The target is the sulfurtransferase complex subunit TusB from Gammaproteobacteria.

Target sequence: MSDATVHLIQKSPFDGQALESCLRVCAPNDLIVLMYDAVYAATMPRQWPATAVYALADDVSARGISDKLQRGIDTIDYTGLVELCAAHRHSQSWF

Starting nanobody, numbered sequentially: QVQLVESGGGLVQPGRSLRLSCAASGYIFRGLGMAWYRQAPGKQRELVASITYRGGAKYADSVKGRFTISRDNGKNTVYLQMNSLKPEDTAVYYCNVHGTRYWGQGTQVTVSS

Predicted complex (target, then binder):
């Protein structure tokens, strides 16, 4: 089980500071999962400090942005999210 | 249940090339990223390269320009083309469904004169 953190981002990049707060403390081996309106961040060009960035597939699909995701970000379903969290000792929610 | 099998490792001289393969079977996750890690004796496992389902690739600085990750989604296989090999590349190379607990058993790459 890894000591890296899975960061769960639950708020829009346009509404509050959730993502920006996460990015200030994100370590290179950490993972970021974008959920709810946070998935809009997956359409924006940026360099991510995390080893992997995932966006929840259902949230992406519900917002009609599947064809607008940056190439460096995969989608993930809830089964995959459970596997990410099970593989890592720490998780942190940001809202 | 996911199973990952690496192949293509071996003993090669510095400056030569190898191509590693990772075949996935029983894979049930839609479109997940895949990664190659390596672990040299006495060192921590480190990320070498990762690739998203749609082909977005990232590389460790130590291998940029020499290694290329690619995938064939029809065959559920990920590749690592390793050119201009150096003794520092000597390690066991592991395939991973990126960020998950699913790892291959590893394939040894040894670069020596």
């Amino acid at each position: 089980m890894s000591d890296a953190t899975v960061h769960l981002i639950q708020k829009s990049p346009f509404d509050g500071q959730a993502l920006e707060s996460c990015l200030r403390v994100c370590a290179p081996n950490d993972l970021i999962v974008l959920m709810y309106d946070a998935v809009y961040a997956a359409t924006m060009p940026r360099q991510w400090p995390a080893t992997a960035v995932y966006a929840l597939a259902d949230d992406v699909s519900a917002r009609g942005i599947s064809d607008k995701l940056q190439r460096g970000i995969d989608t993930i379903d809830y089964t995959g999210l459970v596997e990410l969290c099970a593989a890592h000792r720490h998780s942190q929610s940001w809202f | 249940q996911v199973q990952l099998v690496e192949s293509g490792g071996g003993l090669v001289q510095p400056g030569r090339s190898l191509r590693l393969s990772c075949a996935a079977s029983g894979y049930i996750f839609r479109g997940l990223g895949m990664a190659w890690y390596r672990q040299a004796p006495g060192k921590q496992r480190e990320l070498v390269a990762s690739i998203t389902y749609r082909g977005g690739a990232k590389y460790a600085d130590s291998v940029k320009g020499r290694f290329t990750i690619s995938r064939d989604n029809g065959k559920n296989t990920v590749y690592l083309q390793m050119n201009s090999l150096k003794p520092e590349d000597t390690a066991v190379y592991y395939c991973n469904v990126h960020g998950t607990r699913y790892w291959g058993q590893g394939t040894q790459v040894t670069v020596s004169s």

All structures and binding changes described here are computational predictions, not experimental observations.

The first mutant carries G56H in CDR2, and predicted binding is essentially unchanged. Binder Gly56 only grazes target Arg71, whereas histidine rests against both Arg71 and Gly72 in the same loop. Binder Arg54 also settles against Arg71, but binder Leu32 loses contact with target Tyr54, which may offset these gains. The starting design remains the incumbent.

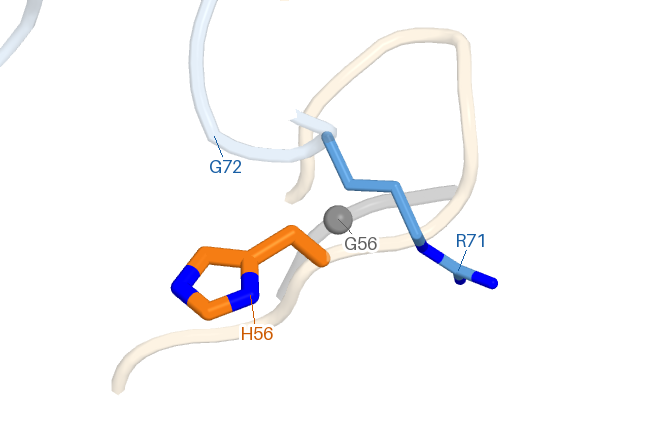
G56H beside target Arg71 and Gly72, with the old side chain in gray, the new one in orange and target residues in blue. Only one of the repeated predictions is pictured each time, with dashes for its possible hydrogen bonds; a bond that most other predictions lack is treated as absent in the text.

With H98N in CDR3, the modelled interface deteriorates sharply. Binder His98 hydrogen-bonds to target Thr51, lies against Thr51 and Ala52, and forms a backbone hydrogen bond with target Tyr54. The mutant cannot be placed reliably and is dropped. Asparagine can also hydrogen-bond, but probably lacks the reach and packing surface of the ring.

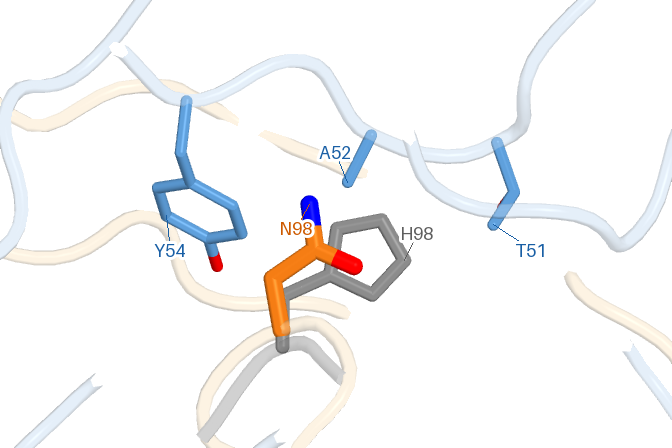
H98N with target Thr51, Ala52 and Tyr54.

F29Y in CDR1 leaves predicted binding about level. Binder Phe29 lies on a target helix at Thr79, Gly80 and Glu83, while tyrosine makes no persistent contact. That this costs so little suggests that the contact is dispensable here. The incumbent keeps phenylalanine.

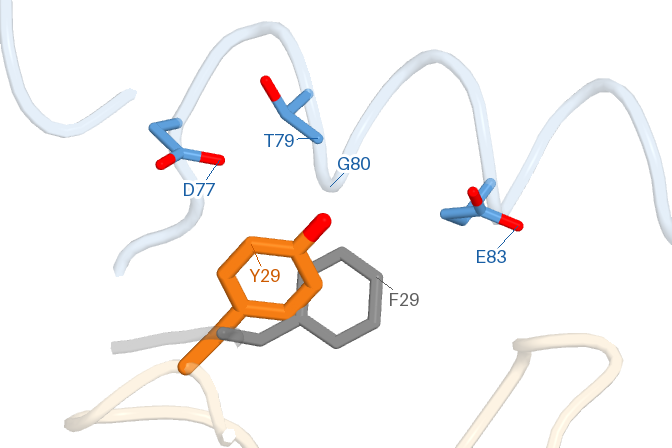
F29Y with target Asp77, Thr79, Gly80 and Glu83.

The modelled interface holds steady with L32E in CDR1. Binder Leu32 covers target Tyr54 and Ile76; glutamate retains only Ile76, perhaps through its methylene groups. Binder Thr100 also loses contact with target Glu83. A charge is tolerated beside this hydrophobic patch, but is not adopted.

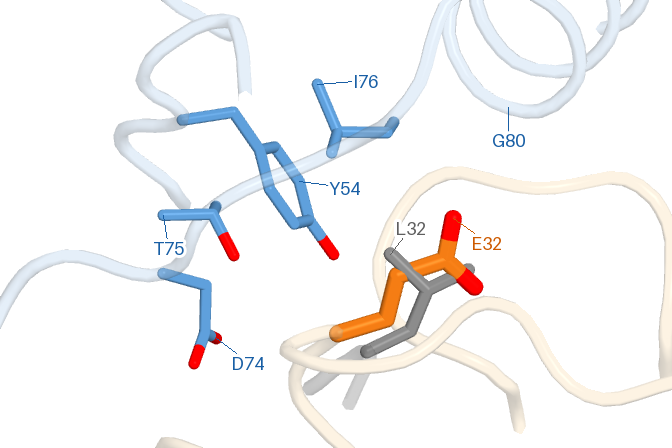
L32E with target Tyr54, Asp74, Thr75, Ile76 and Gly80.

Combining G55N and G56V in CDR2 makes predicted binding stronger. Binder Asn55, like the glycine it replaces, only brushes target Arg71, but Val56 now packs against target Arg71 and Gly72. Binder Arg54 also leans on Arg71, and binder Gly33 gains a backbone hydrogen bond to target Tyr54. The contacts point toward valine, although this mutant cannot separate the two mutations. It becomes the incumbent.

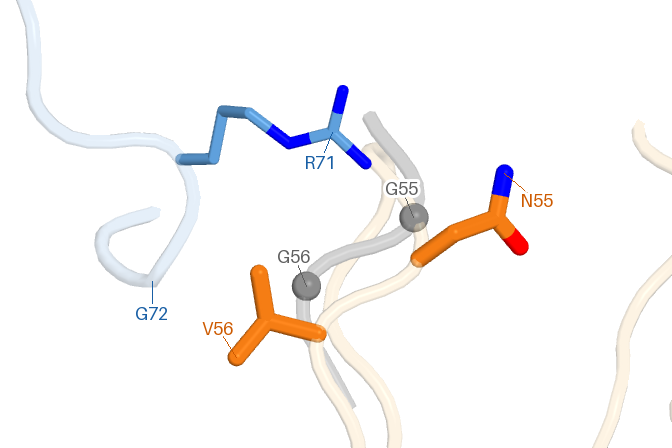
G55N and G56V beside target Arg71 and Gly72.

When T52G in CDR2 is paired with T100I in CDR3, predicted binding is far weaker. In the incumbent, binder Thr52 hydrogen-bonds to the backbone of target Arg71 and touches Gly72 and Asp74, while binder Thr100 rests on target Glu83. The mutant has no dependable placement. Glycine removes a hydroxyl and isoleucine puts a larger hydrophobic group beside a carboxylate, so either could be responsible. Both are discarded.

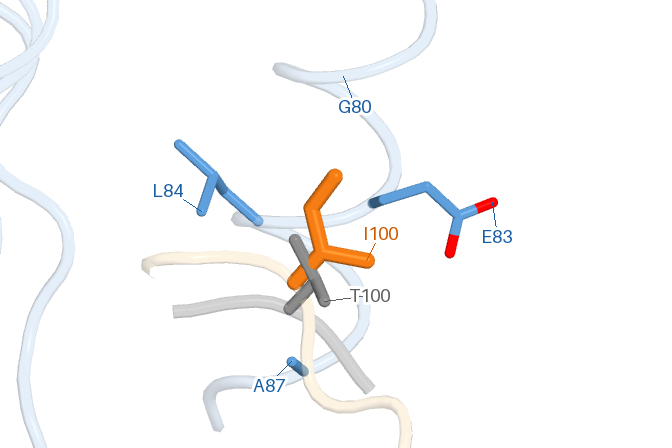
T100I superposed on the earlier pose, with target Gly80, Glu83, Leu84 and Ala87.

G31L in CDR1 together with Y53D in CDR2 causes a large deterioration of the modelled interface. Binder Gly31 sits at the edge of contact with target Tyr54, Asp74 and Thr75, and binder Tyr53 hydrogen-bonds through its backbone to Asp74. No clear binding arrangement emerges for the mutant. Leucine may crowd the target strand, or aspartate may repel Asp74. Neither is retained.

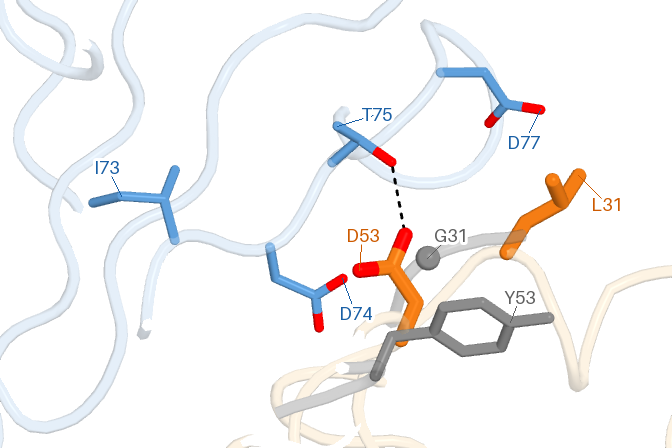
G31L and Y53D with target Ile73, Asp74, Thr75 and Asp77.

Predicted binding becomes much weaker with R54D in CDR2. Binder Arg54 hydrogen-bonds to the backbone of target Leu69, Gln70 and Ile73, lies along Leu69 and Arg71, and bonds to Arg71 through its own backbone. The mutant lacks a credible docked position and is set aside. A negative charge is probably unwelcome among backbone carbonyls and so close to target Asp74.

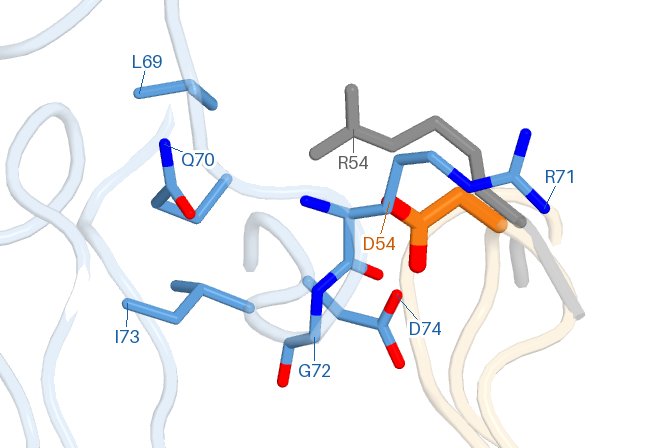
R54D superposed on the earlier pose, with target Leu69 through Asp74.

Under L32V in CDR1 and R101P in CDR3, the modelled interface deteriorates severely. Binder Leu32 normally meets target Tyr54 and Ile76, and binder Arg101 forms a salt bridge with target Glu83; the mutant cannot be positioned with confidence. Since position 32 tolerates even glutamate, proline is the likelier cause, as it removes the charge and constrains the loop, but it is not tested alone. The incumbent stands.

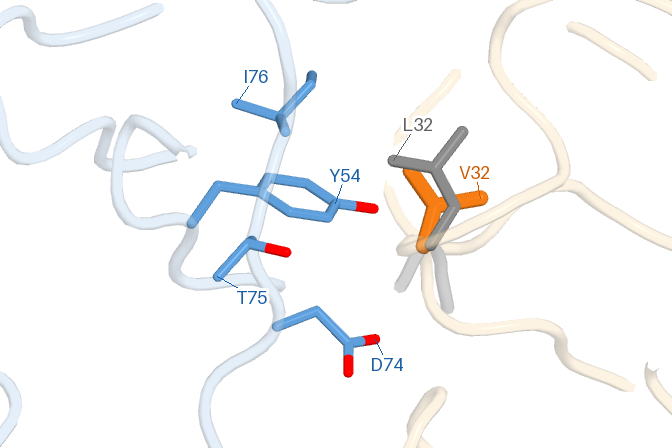
L32V with target Tyr54, Asp74, Thr75 and Ile76.

H98L in CDR3 gives weaker predicted binding. Leucine preserves the packing on target Thr51 and Ala52 and the backbone hydrogen bond to target Tyr54, but cannot supply the side-chain hydrogen bond to Thr51. Taken with the asparagine mutant, this suggests that the site needs both bulk and a well-placed polar atom. Binder His98 stays.

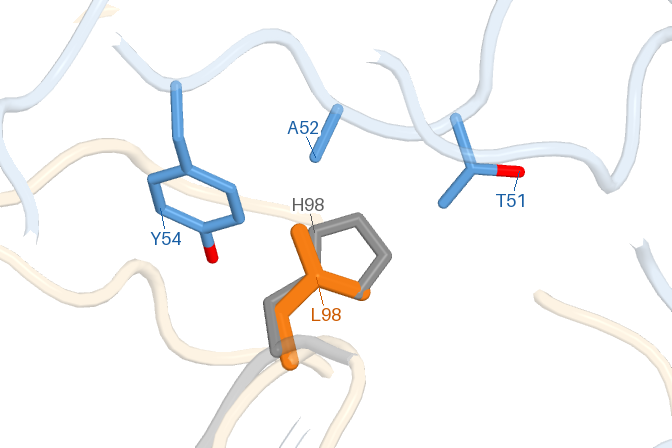
H98L with target Thr51, Ala52 and Tyr54.

Introduced alone, G31L makes predicted binding far weaker. Binder Gly31 has only marginal contact with the target, yet leucine leaves the complex without a reliable arrangement, possibly because its branched side chain fits poorly near target Thr75. This mutation, again rejected, is enough to account for the earlier paired result, so the effect of Y53D remains unknown.

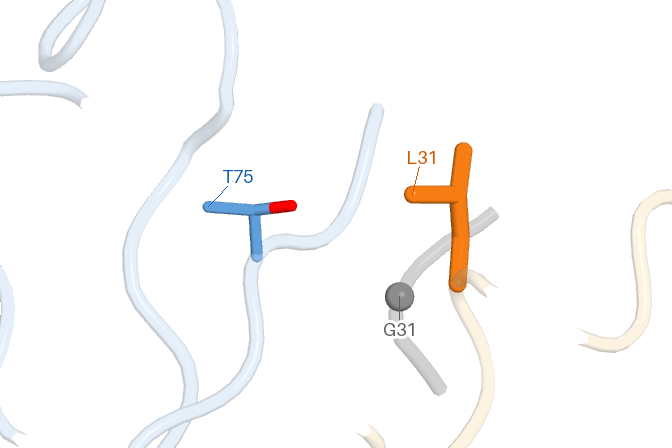
G31L superposed on the earlier pose, beside target Thr75.

Y102F in CDR3 has no appreciable effect on the modelled interface. Either ring packs against target Glu83, so the hydroxyl appears unnecessary in this background. Elsewhere, binder Lys58 loses its hydrogen bond to the backbone of target Thr51. The incumbent retains tyrosine.

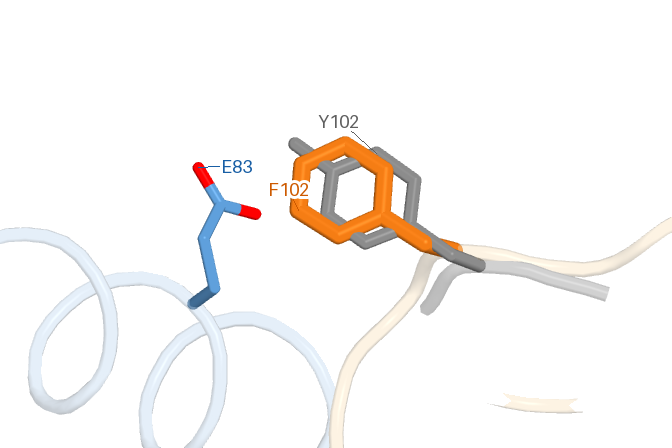
Y102F beside target Glu83.

The modelled interface improves with I28T in CDR1. Neither isoleucine nor threonine touches the target consistently, so the effect is presumably indirect. Binder Arg101 gains packing on target Ala86 and Ala87, while the hydrogen bonds from binder Gly33 to target Tyr54 and from binder Lys58 to target Thr51 disappear. These shifts do not clearly explain the gain. The mutant is the new incumbent.

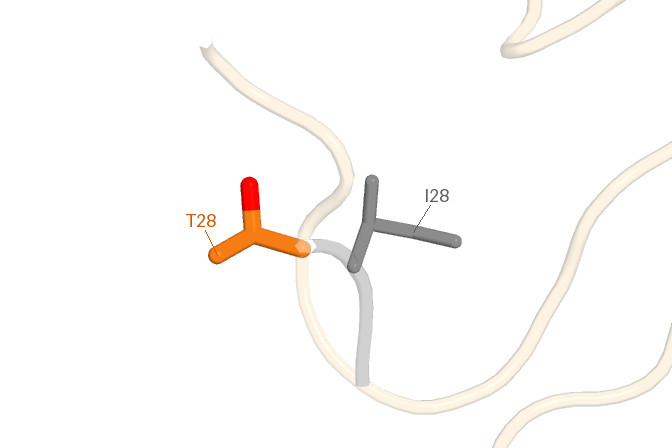
I28T with the old binder superposed on the new pose and no target residue near enough to draw.

With G31E and L32I together in CDR1, predicted binding stays about the same. Binder Glu31 makes a backbone hydrogen bond to target Thr75, and Ile32 reaches target Tyr54 and Ile76, where the incumbent's leucine touches only Ile76. Position 31 can therefore accept some side chains, at least beside isoleucine. The added contacts bring no net benefit, and the pair is not kept.

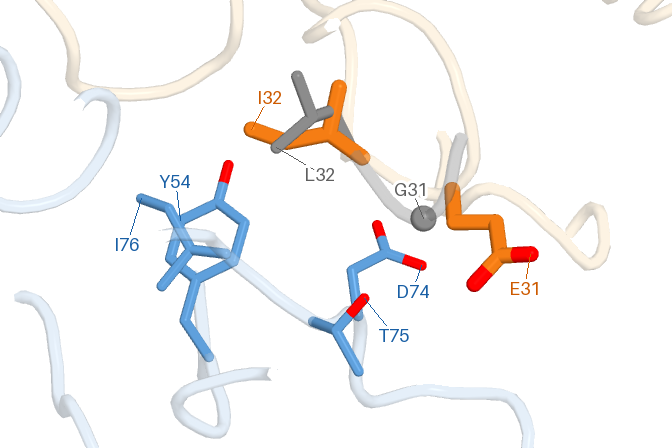
G31E and L32I with target Tyr54, Asp74, Thr75 and Ile76.

R54S in CDR2 yields stronger predicted binding. Arginine reaches the backbone of target Leu69 and Gln70 and packs on Leu69 and Arg71; serine instead hydrogen-bonds to target Asp74 through both side chain and backbone. Binder Gly33 switches its backbone bond from Asp74 to target Tyr54, binder Phe29 gains contact with target Glu83, and binder Leu32 with target Leu84. Binder Thr52 releases Arg71 and Asp74. A small donor beside the carboxylate seems to let the nanobody seat better, and this mutant takes over as incumbent.

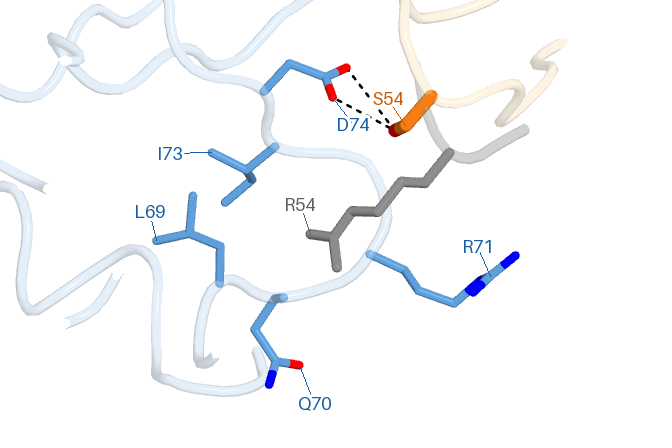
R54S with target Leu69, Gln70, Arg71, Ile73 and Asp74.

At the same position, S54L causes the modelled interface to deteriorate. Leucine gives up the bonds to target Asp74 in exchange for packing and a backbone hydrogen bond with target Arg71. Binder Gly31, Gly33 and Thr52 gain hydrogen bonds to target Thr75, Asp74 and Arg71, respectively, but binder Phe29 and Leu32 withdraw from the target helix. The new bonds apparently do not compensate, so serine stays.

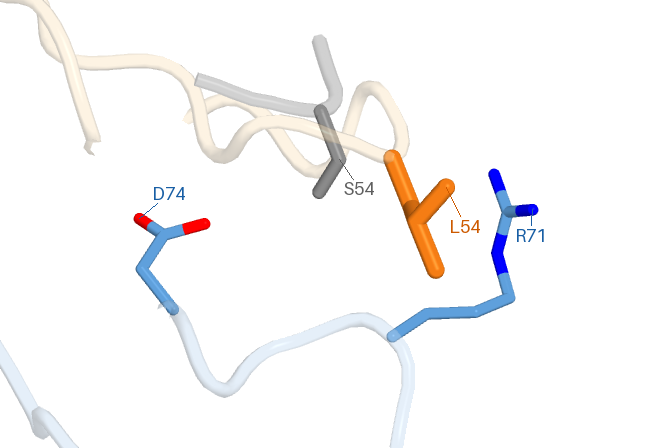
S54L with target Arg71 and Asp74.

Predicted binding is much weaker after the reversion V56G in CDR2. Valine's packing on target Arg71 and Gly72 shrinks to a glancing contact with Arg71, and a new backbone hydrogen bond from binder Gly99 to target His88 does not offset it. This isolates the contribution of Val56 in the present background, and it is retained. Because histidine reached the same residues without benefit, valine's compact shape or its restraint of the loop may matter.

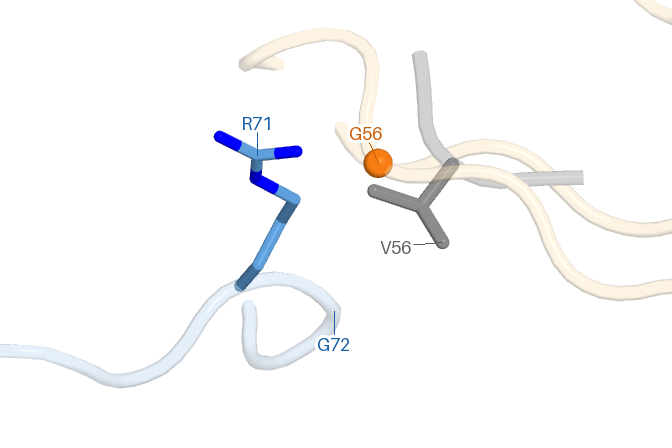
V56G beside target Arg71 and Gly72.

The best design overall carries I28T, R54S, G55N and G56V, and its predicted binding is far stronger than that of the starting nanobody, with a confidently modelled interface.

Final sequence: QVQLVESGGGLVQPGRSLRLSCAASGYTFRGLGMAWYRQAPGKQRELVASITYSNVAKYADSVKGRFTISRDNGKNTVYLQMNSLKPEDTAVYYCNVHGTRYWGQGTQVTVSS

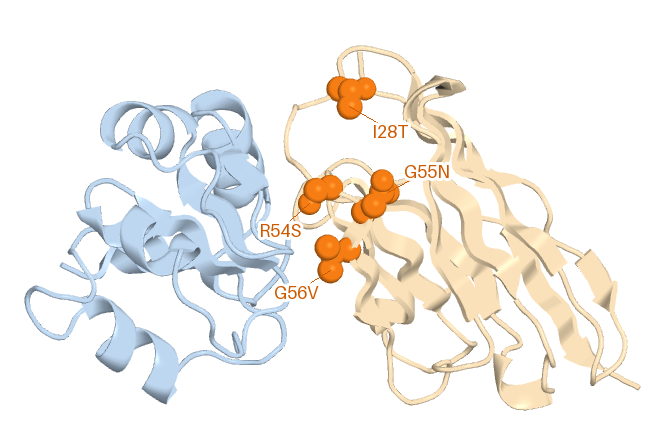
The final complex, with the target in pale blue, the binder in pale orange and side chains that differ from the start as orange spheres.

The predictions favor a binder that grips the target's Arg71–Asp74 segment with CDR2: a compact hydrophobic valine at position 56 against Arg71 and Gly72, and a small hydrogen-bond donor at position 54 for Asp74, supported by the backbone of binder Tyr53. In CDR3 they favor histidine at position 98, which both packs on and hydrogen-bonds to target Thr51. Target Glu83 is met by a positive charge at binder position 101 and an aromatic ring at 102, although the need for that charge is not isolated.

In CDR1, binder Phe29 and Leu32 cover the target helix and the Tyr54–Ile76 patch but tolerate some substitution, and threonine is preferred to isoleucine at position 28 despite making no steady contact. The predictions argue against leucine at binder position 31, aspartate or leucine at 54, glycine at 56, and asparagine or leucine at 98. They also disfavor T52G with T100I and L32V with R101P, though only as pairs.